# Side-chain chemistry at a helical site on an HK97 gp10 family protein

The target, an HK97 gp10 family phage protein from Propionibacteriaceae, presents a site where hydrophobic and positively charged side chains lie close together. A binder must shield a tryptophan and a leucine from water while accommodating the lysines and arginines around them, whose charges are costly to bury without a partner.

Target sequence, possibly one domain of the protein: MPVAEELSERQKAALIRQQLSDANARGEAARAKVLIDEFLAAAKERGLQPRPLKARTLDGHTVKTDKTGWYLRTNHSVALDTEGNYYSLVVPGGWKERLRGVRLQPTLAPLVIGRGGRDGETGDLREFLAWTLDGTIPQD

Starting sequence of the 64-residue minibinder: SRTKYDLADEIYDYIANNDLSEILRKGAYDFLEVLLEYEDFEDEDFESNRQVFLDLIEKLRANQ

Predicted structure:
């Protein structure tokens, strides 16, 4: 059992990397909030109606969620709710979630969606918000 | 318009008409408990929720 007061240099480095990653994510989310607030105002002005959001389980089933809002990508993998909270719509789940749905937790909104994905599309949050407003991203 | 109670009736009939193992019987009753507690069931949910039940039973049979 390691003594709590003698973290290895590897453990210390990992902690610092996690702290820097968390700070960067918060900074991106703050900048994303400006874009999201502009989207919410534009959606209200244009009458872009929100709708109940559905998610997909990791094994490919569509499930109901407790959130209402707009999909931001054509594959419906991410969304905003009516308060501007950001969600991933790819969730773990089993038969209970297929029956009763899933309760979503928000995540921090990034400025670039899909970064680091192998087969996913990467794009700026600004662009996806604009495409959602102009009808390019289907909401049905 | 079909209700969650119509689906529950189908599941009770399934339990009554099949010689289920303890694992399968428990799975069926667990499904009924969740089904009957859910308030937003509409006719459009009937076929998908029936399929969820069938998938559950198939999975439980395969894991016995």
């Amino acid at each position: 059992m390691p003594v709590a007061e003698e973290l290895s240099e590897r453990q210390k480095a990992a902690l610092i990397r996690q702290q820097l990653s968390d700070a960067n994510a918060r900074g991106e989310a703050a900048r994303a909030k400006v874009l999201i607030d502009e989207f919410l105002a534009a959606a209200k002005e244009r009458g872009l109606q929100p709708r109940p959001l559905k998610a997909r389980t990791l094994d490919g089933h569509t499930v109901k969620t407790d959130k209402t809002g707009w999909y931001l990508r054509t594959n419906h993998s991410v969304a905003l709710d009516t308060e501007g909270n950001y969600y991933s719509l790819v969730v773990p789940g089993g038969w209970k979630e297929r029956l009763r749905g899933v309760r979503l937790q928000p995540t921090l909104a990034p400025l670039v969606i899909g970064r680091g994905g192998r087969d996913g599309e990467t794009g700026d949050l600004r662009e996806f918000l604009a495409w959602t407003l102009d009808g390019t991203i289907p909401q049905d | 318009s079909r209700t969650k109670y119509d689906l529950a009736d189908e599941i009770y009939d399934y339990i009554a008409n099949n010689d289920l193992s303890e694992i399968l019987r428990k799975g069926a009753y667990d499904f009924l408990e969740v089904l009957l507690e859910y308030e937003d069931f509409e006719d459009e949910d009937f076929e998908s929720n029936r399929q969820v039940f069938l998938d559950l039973i198939e999975k439980l049979r395969a894991n016995q």

All structures and binding effects described here are computed, and none is a laboratory measurement.

The target's Trp95, Lys96, Arg98, Leu99 and Arg100 are helical, whereas its His61 and Lys64 lie in strands. From helix 2 of the starting binder, Phe31 and Val34 meet both Trp95 and Leu99, Asp30 meets Trp95, and Leu35 meets Leu99. From helix 3, Asn49 touches Leu99, Val52 lies against Trp95 and Arg98, and Leu56 rests on Trp95. The binder's Asp45 and Asp55 form salt bridges with Lys64 and Arg98, respectively.

Every mutation is made in the binder. Each mutant is compared with the template, the best design up to that point, which is initially the starting sequence.

## Helices 2 and 3 against Trp95, Arg98 and Leu99

The predicted effect of Gln51→Tyr + Asp55→Glu is a loss of binding. In the template, these helix 3 residues both face the target's Arg98, Gln51 grazing it and Asp55 forming a salt bridge. The mutant has no reliable bound arrangement. Glutamate keeps the charge but extends its reach, which may spoil the pairing, although the bulky tyrosine could equally be responsible.

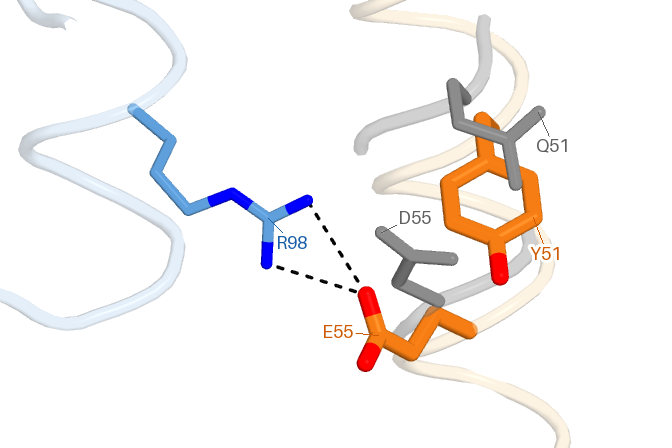
Gln51→Tyr + Asp55→Glu near Arg98, with old side chains in gray, new ones in orange and target residues in blue. Dashes in these pictures mark polar contacts in a single prediction; the text goes by what most predictions agree on, which may be fewer bonds.

Next to the template, the Val52→Ala mutant is predicted to bind worse. Valine lies against the target's Trp95 and Arg98, and alanine offers them less nonpolar surface. The mutant cannot be placed with confidence, so in this sequence the valine may help to settle the binder on the site.

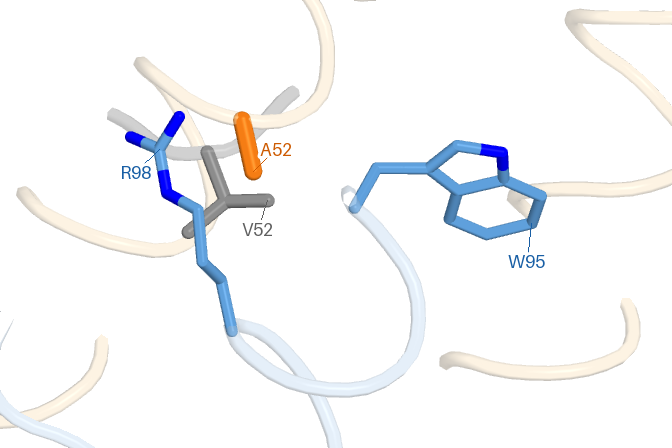
Val52→Ala beside the target's Trp95 and Arg98.

Phe31→Ile + Asp45→Glu pushes predicted binding downward. The mutations replace a flat ring spanning the target's Trp95 and Leu99 with a branched chain, and lengthen the acid paired with Lys64. Either could disturb the fit, and the resulting complex is too uncertain to show how.

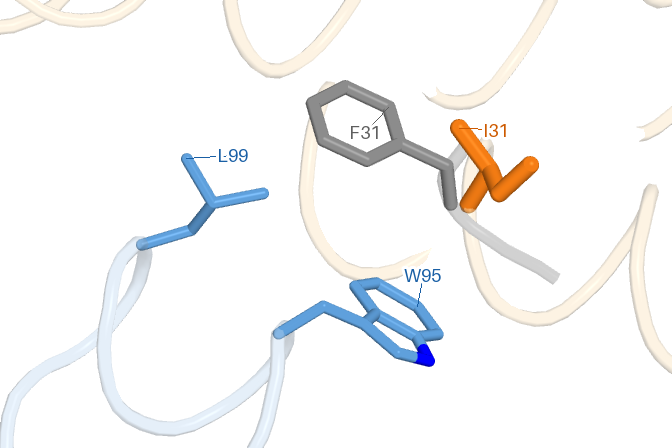
Phe31→Ile with the target's Trp95 and Leu99.

In the model, binding after Val52→Ile falls below that of the template. Isoleucine adds just one carbon beside the target's Trp95 and Arg98, yet no dependable complex emerges. Space may be limited here, so that extra hydrophobic surface crowds the interface.

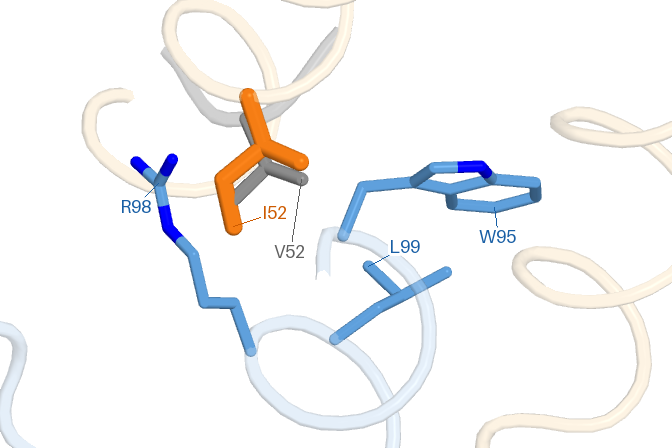
Val52→Ile among the target's Trp95, Arg98 and Leu99.

Were the binder to take on Val34→Met + Gln51→Thr, the expected result would be weaker binding. Val34 sits against the target's Trp95 and Leu99, while Gln51 only brushes Arg98. The mutant's placement is unresolved. A long, flexible methionine may fit less neatly than valine, but threonine's lower preference for helices could also contribute.

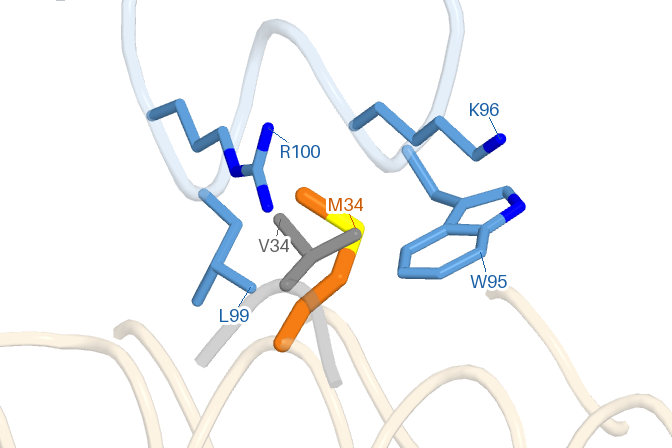
Val34→Met with the target's Trp95, Lys96, Leu99 and Arg100.

For Phe31→Leu + Gln51→Lys, the computed verdict is a loss. Leucine remains hydrophobic but lacks the aromatic face that Phe31 presents to the target's Trp95 and Leu99. Lysine, meanwhile, puts a positive charge near Arg98. With no trustworthy structure for the mutant, poorer packing and repulsion both remain plausible.

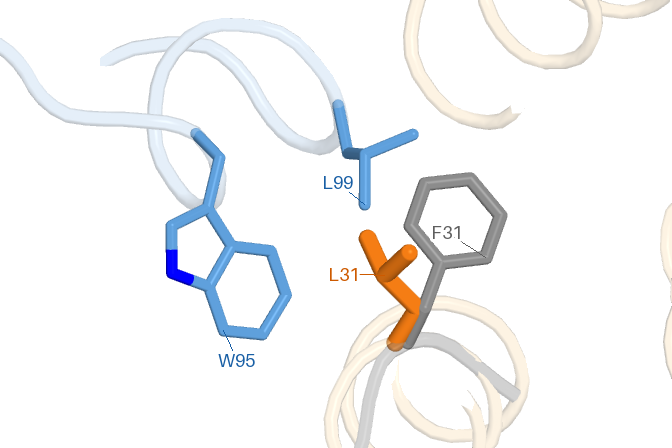
Phe31→Leu beside the target's Trp95 and Leu99.

## The surroundings of Trp95

Compared with the template, the Leu56→Trp mutant is expected to bind less well. Leu56, on helix 3, rests on the target's Trp95. Two indole rings can pack favorably, but only with sufficient room and a suitable angle. The mutant finds no convincing position, which suggests that the larger residue is hard to accommodate.

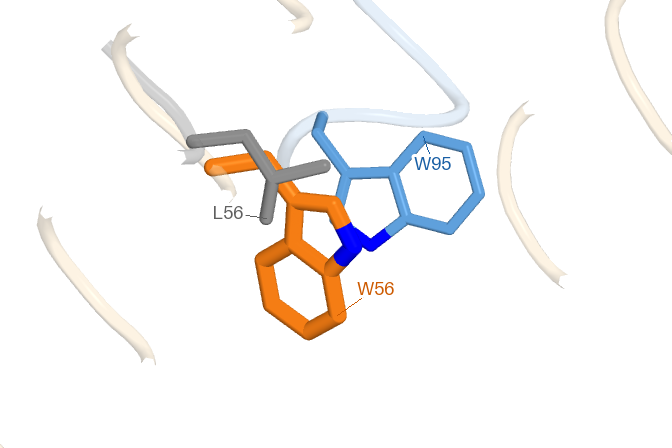
Leu56→Trp next to the target's Trp95.

Asp30→Met + Phe31→Arg lowers predicted binding. Both original residues contact the target's Trp95, and Phe31 also covers Leu99. The mutant, whose docking is uncertain, loses an acid and gains a base beside an already positive helix. That shift in charge is a possible cause, as is the loss of the ring.

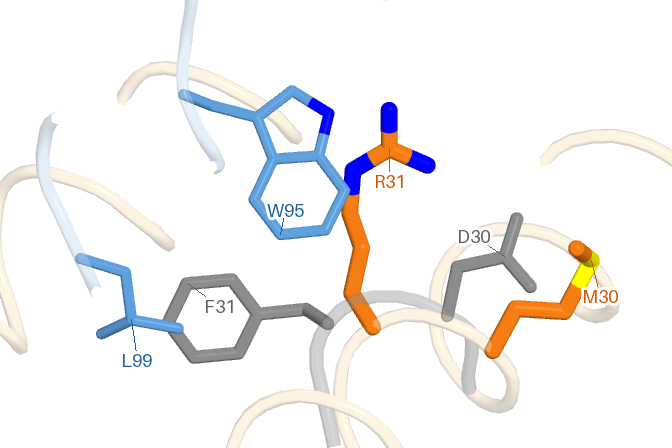
Asp30→Met + Phe31→Arg laid onto the template's pose, with the target's Trp95 and Leu99.

According to the model, Asp30→Arg moves binding downward. Asp30 lies against the target's Trp95, and arginine gives no well-defined complex in its place. Although arginine can stack on tryptophan, repulsion from the neighboring Lys96 may outweigh any such benefit.

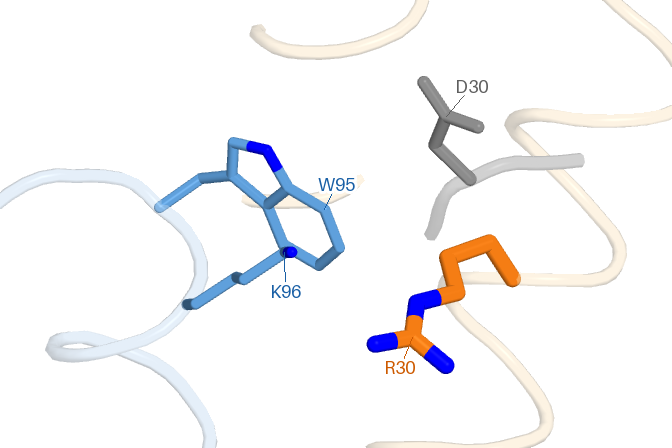
Asp30→Arg near the target's Trp95 and Lys96.

With Asp30→Glu + Tyr38→Asp, the binder is predicted to gain in binding. Glu30 retains the contact with the target's Trp95 and adds a salt bridge to Lys96, presumably through its longer reach. In the loop, Tyr38 skims Lys64 and Leu99, whereas Asp38 skims only Leu99. The binder's Val52 also comes to lie against Leu99. The new salt bridge is an attractive explanation, but neither mutation is tested alone. This mutant becomes the template.

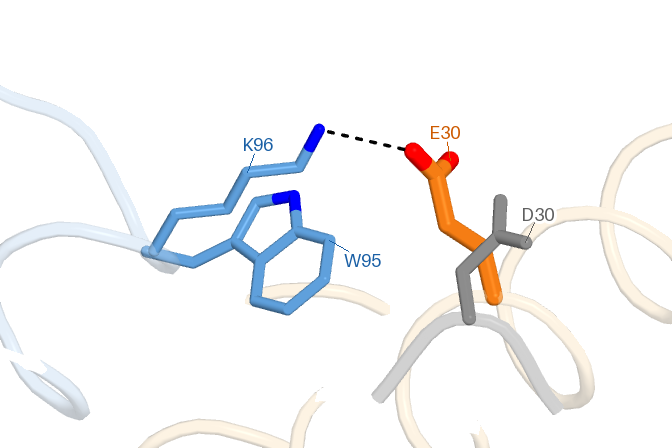
Asp30→Glu with the target's Trp95 and Lys96.

## The Arg98 flank and the adjoining hydrophobic surface

The prediction for Val52→Ala, now made in the new template, is a gain. Valine here contacts the target's Trp95, Arg98 and Leu99, while alanine keeps only Arg98, so the contacts do not explain the improvement. A smaller residue may let the helices settle more comfortably. Since the same mutation is unfavorable in the starting sequence, its effect evidently depends on the residues at 30 and 38, singly or together. Ala52 is carried forward.

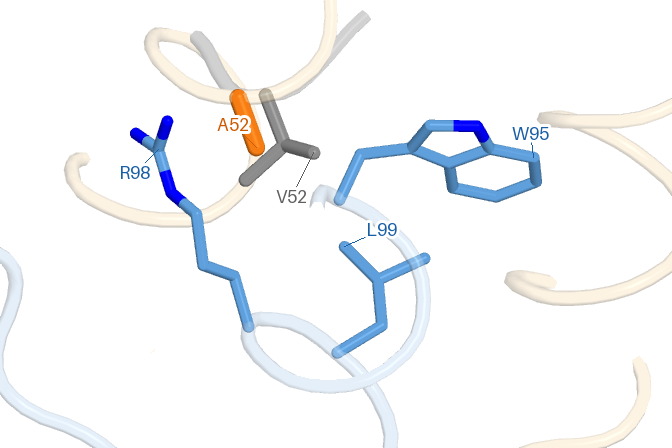
Val52→Ala with the target's Trp95, Arg98 and Leu99.

Relative to this template, the Phe31→Tyr + Asn49→Asp mutant is predicted to bind far worse. Both original residues touch the target's Leu99, and Phe31 also meets Trp95. The mutations bring a hydroxyl and a negative charge toward this nonpolar surface, and the binder can no longer be reliably positioned. Stripping water from either group could be costly.

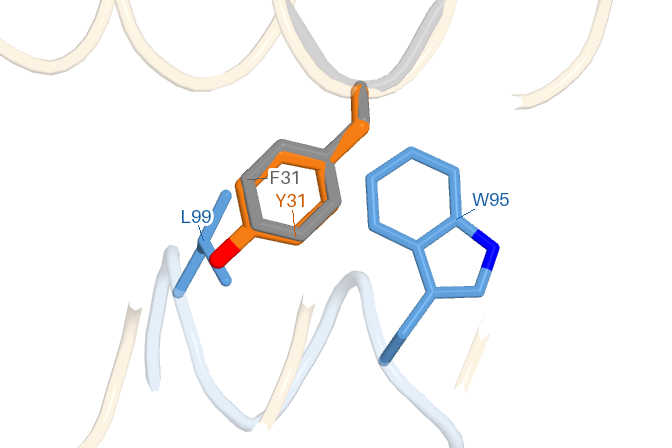
Phe31→Tyr laid onto the template's pose, beside the target's Trp95 and Leu99.

Ser48→Leu shifts computed binding downward. On helix 3, serine and leucine alike make only glancing contact with the target's Arg98, leaving the decline unexplained. The leucine may simply add exposed hydrophobic surface with little to pack against.

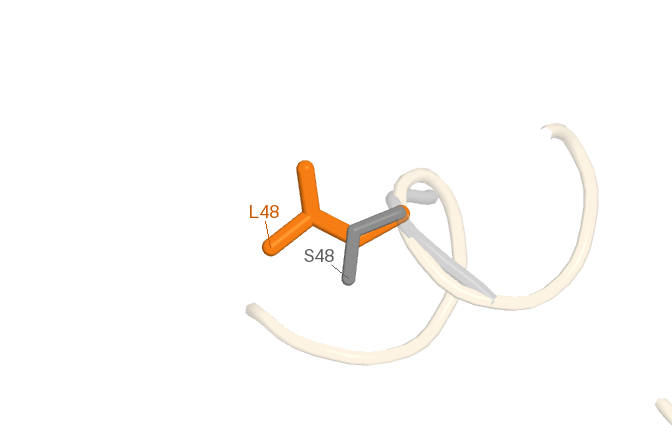
Ser48→Leu, with no target residue close enough to be drawn.

Modelled binding after Phe31→Leu + Asp55→Ser drops far below that of the template. The mutant gives up both the ring against the target's Trp95 and Leu99 and the charge paired with Arg98, and its bound geometry is indeterminate. Serine can form hydrogen bonds but cannot supply a salt bridge. How the loss divides between the mutations is unknown.

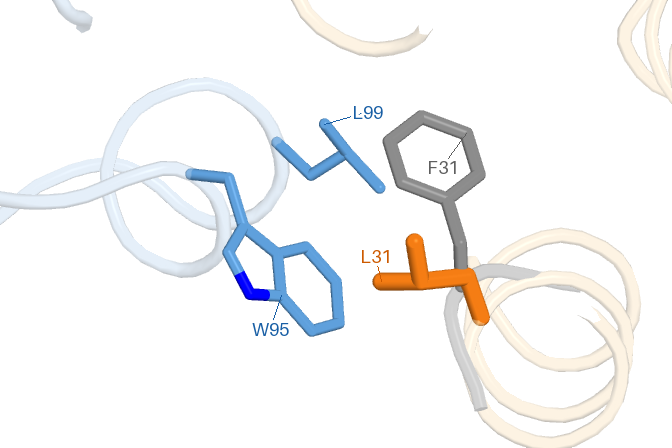
Phe31→Leu laid onto the template's pose, with the target's Trp95 and Leu99.

If the binder adopted Ala52→Ile, a large loss of binding would be expected. Alanine sits against the target's Arg98, and isoleucine again yields no credible complex. Because isoleucine is unfavorable in both backgrounds, a limit on size is a reasonable inference, even though the preference between alanine and valine varies.

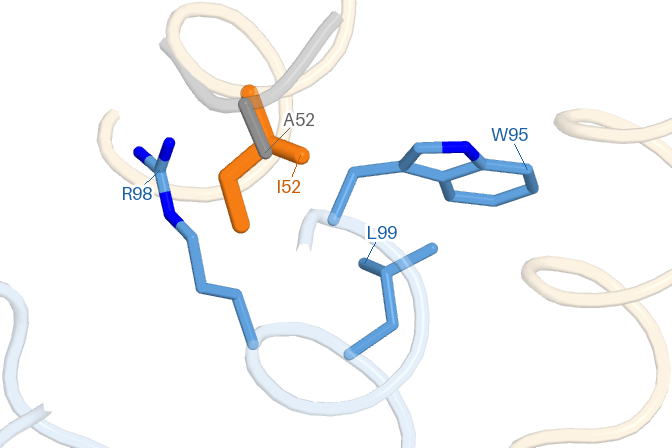
Ala52→Ile among the target's Trp95, Arg98 and Leu99.

The computed outcome of Ser48→Glu + Gln51→Tyr is a large loss. Both original residues lie at the fringe of the interface, just reaching the target's Arg98. An acid might seem well suited there, but the mutant has no secure placement and the template's light contacts offer no explanation. Tyr51 appears in an earlier unfavorable mutant too, though never alone.

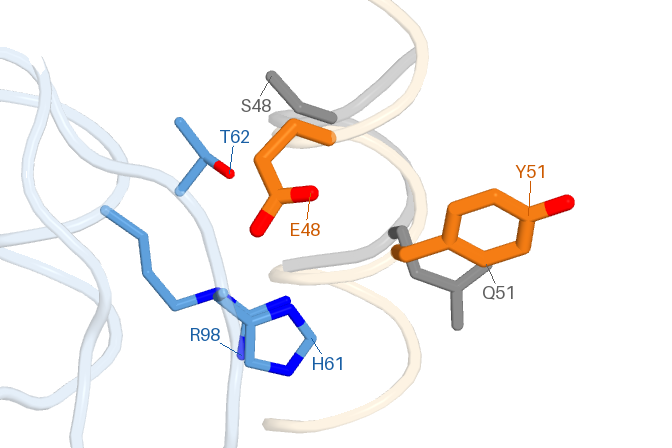
Ser48→Glu + Gln51→Tyr near the target's His61, Thr62 and Arg98.

## Leu99 and its neighbors

Set against the template, the Asp38→Val + Asn49→Tyr mutant is predicted to bind far better. Asp38 hardly reaches the target's Leu99, whereas Val38 packs against it. Tyr49 preserves the packing that asparagine provides and adds a hydrogen bond to the Leu99 backbone. Elsewhere in the binder, Leu35 regains contact with Leu99, and the loop residue Asp40 engages Lys64 through a salt bridge and a backbone hydrogen bond.

The pair plausibly works by enclosing the leucine in nonpolar surface while satisfying its polar backbone, although the separate contributions cannot be resolved. Both mutations pass into the template.

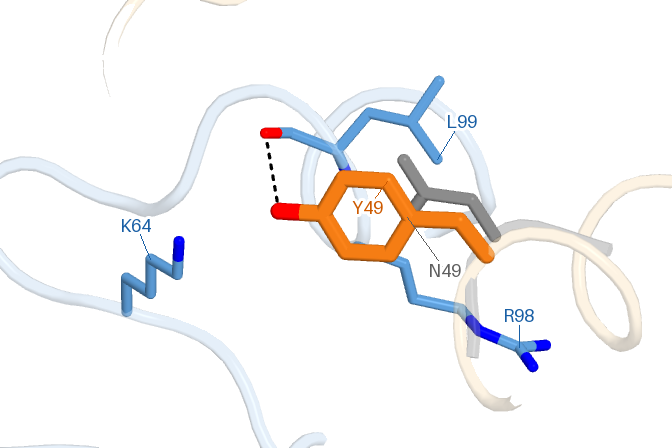
Asn49→Tyr with the target's Lys64, Arg98 and Leu99.

Val34→Tyr sends predicted binding sharply downward. In this template, Val34 nestles against the target's Trp95, Leu99 and Arg100, and the mutant has no dependable fit. Tyrosine is probably too large for so enclosed a position, a reading consistent with the earlier mutant containing Met34.

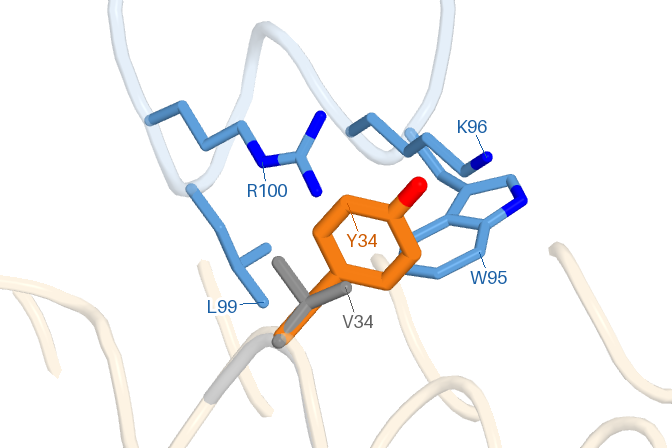
Val34→Tyr laid onto the template's pose, with the target's Trp95, Lys96, Leu99 and Arg100.

In the calculations, binding after Ala52→Arg + Asp55→Trp declines steeply. Ala52 touches the target's Arg98 and Asp55 pairs with its charge. The mutant, which cannot be docked with confidence, removes that acid and introduces a like charge and considerable bulk. Repulsion, crowding and the missing salt bridge could all contribute.

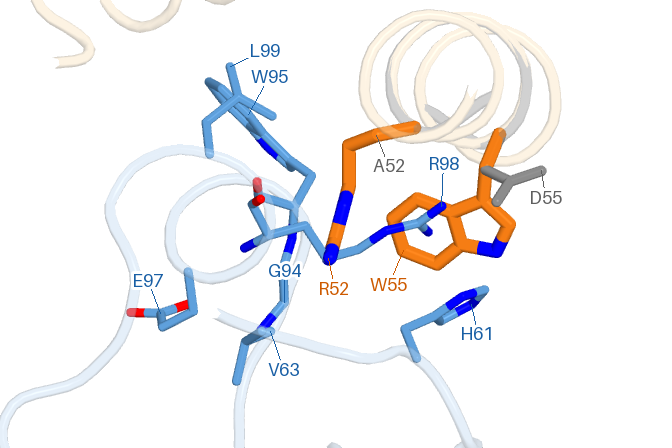
Ala52→Arg + Asp55→Trp laid onto the template's pose, with the target's Trp95, Arg98, Leu99 and nearby residues.

## What the target asks of a binder

The best design overall differs from the start by Asp30→Glu + Tyr38→Val + Asn49→Tyr + Val52→Ala. It is predicted to bind far better than the starting binder, and its interface is modelled with confidence.

Final sequence: SRTKYDLADEIYDYIANNDLSEILRKGAYEFLEVLLEVEDFEDEDFESYRQAFLDLIEKLRANQ

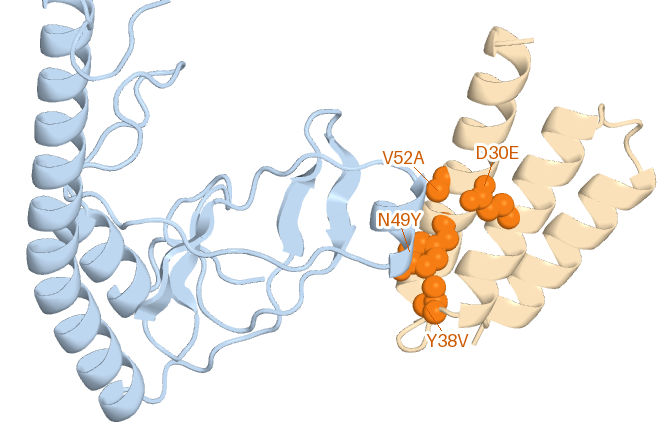
The final complex, with the target in pale blue, the binder in pale orange and side chains that differ from the start as orange spheres.

The predictions favor a closely fitted hydrophobic surface around the target's Trp95 and Leu99. The binder's Phe31 and compact Val34 span both residues, Leu56 rests on Trp95, and Leu35 and Val38 meet Leu99. Tyr49 combines packing on Leu99 with a hydrogen bond to its backbone. Every mutant that replaces Phe31 is predicted to bind worse, although each also carries a second mutation.

Around this core, the predictions favor acids positioned to meet the target's basic residues: Glu30 for Lys96, Asp55 for Arg98, and Asp40 and Asp45 for Lys64. Position 52 is best kept small, with alanine preferred once Glu30 and the change at position 38 are in place.

They disfavor added bulk at binder positions 34, 52 and 56, and a positive charge at position 30. Mutants that alter Asp55, or the peripheral Ser48 and Gln51, are also consistently unfavorable, though mostly in combination with other changes. At this site, the modelled advantage lies with side chains whose size and charge match their particular neighbors on the target.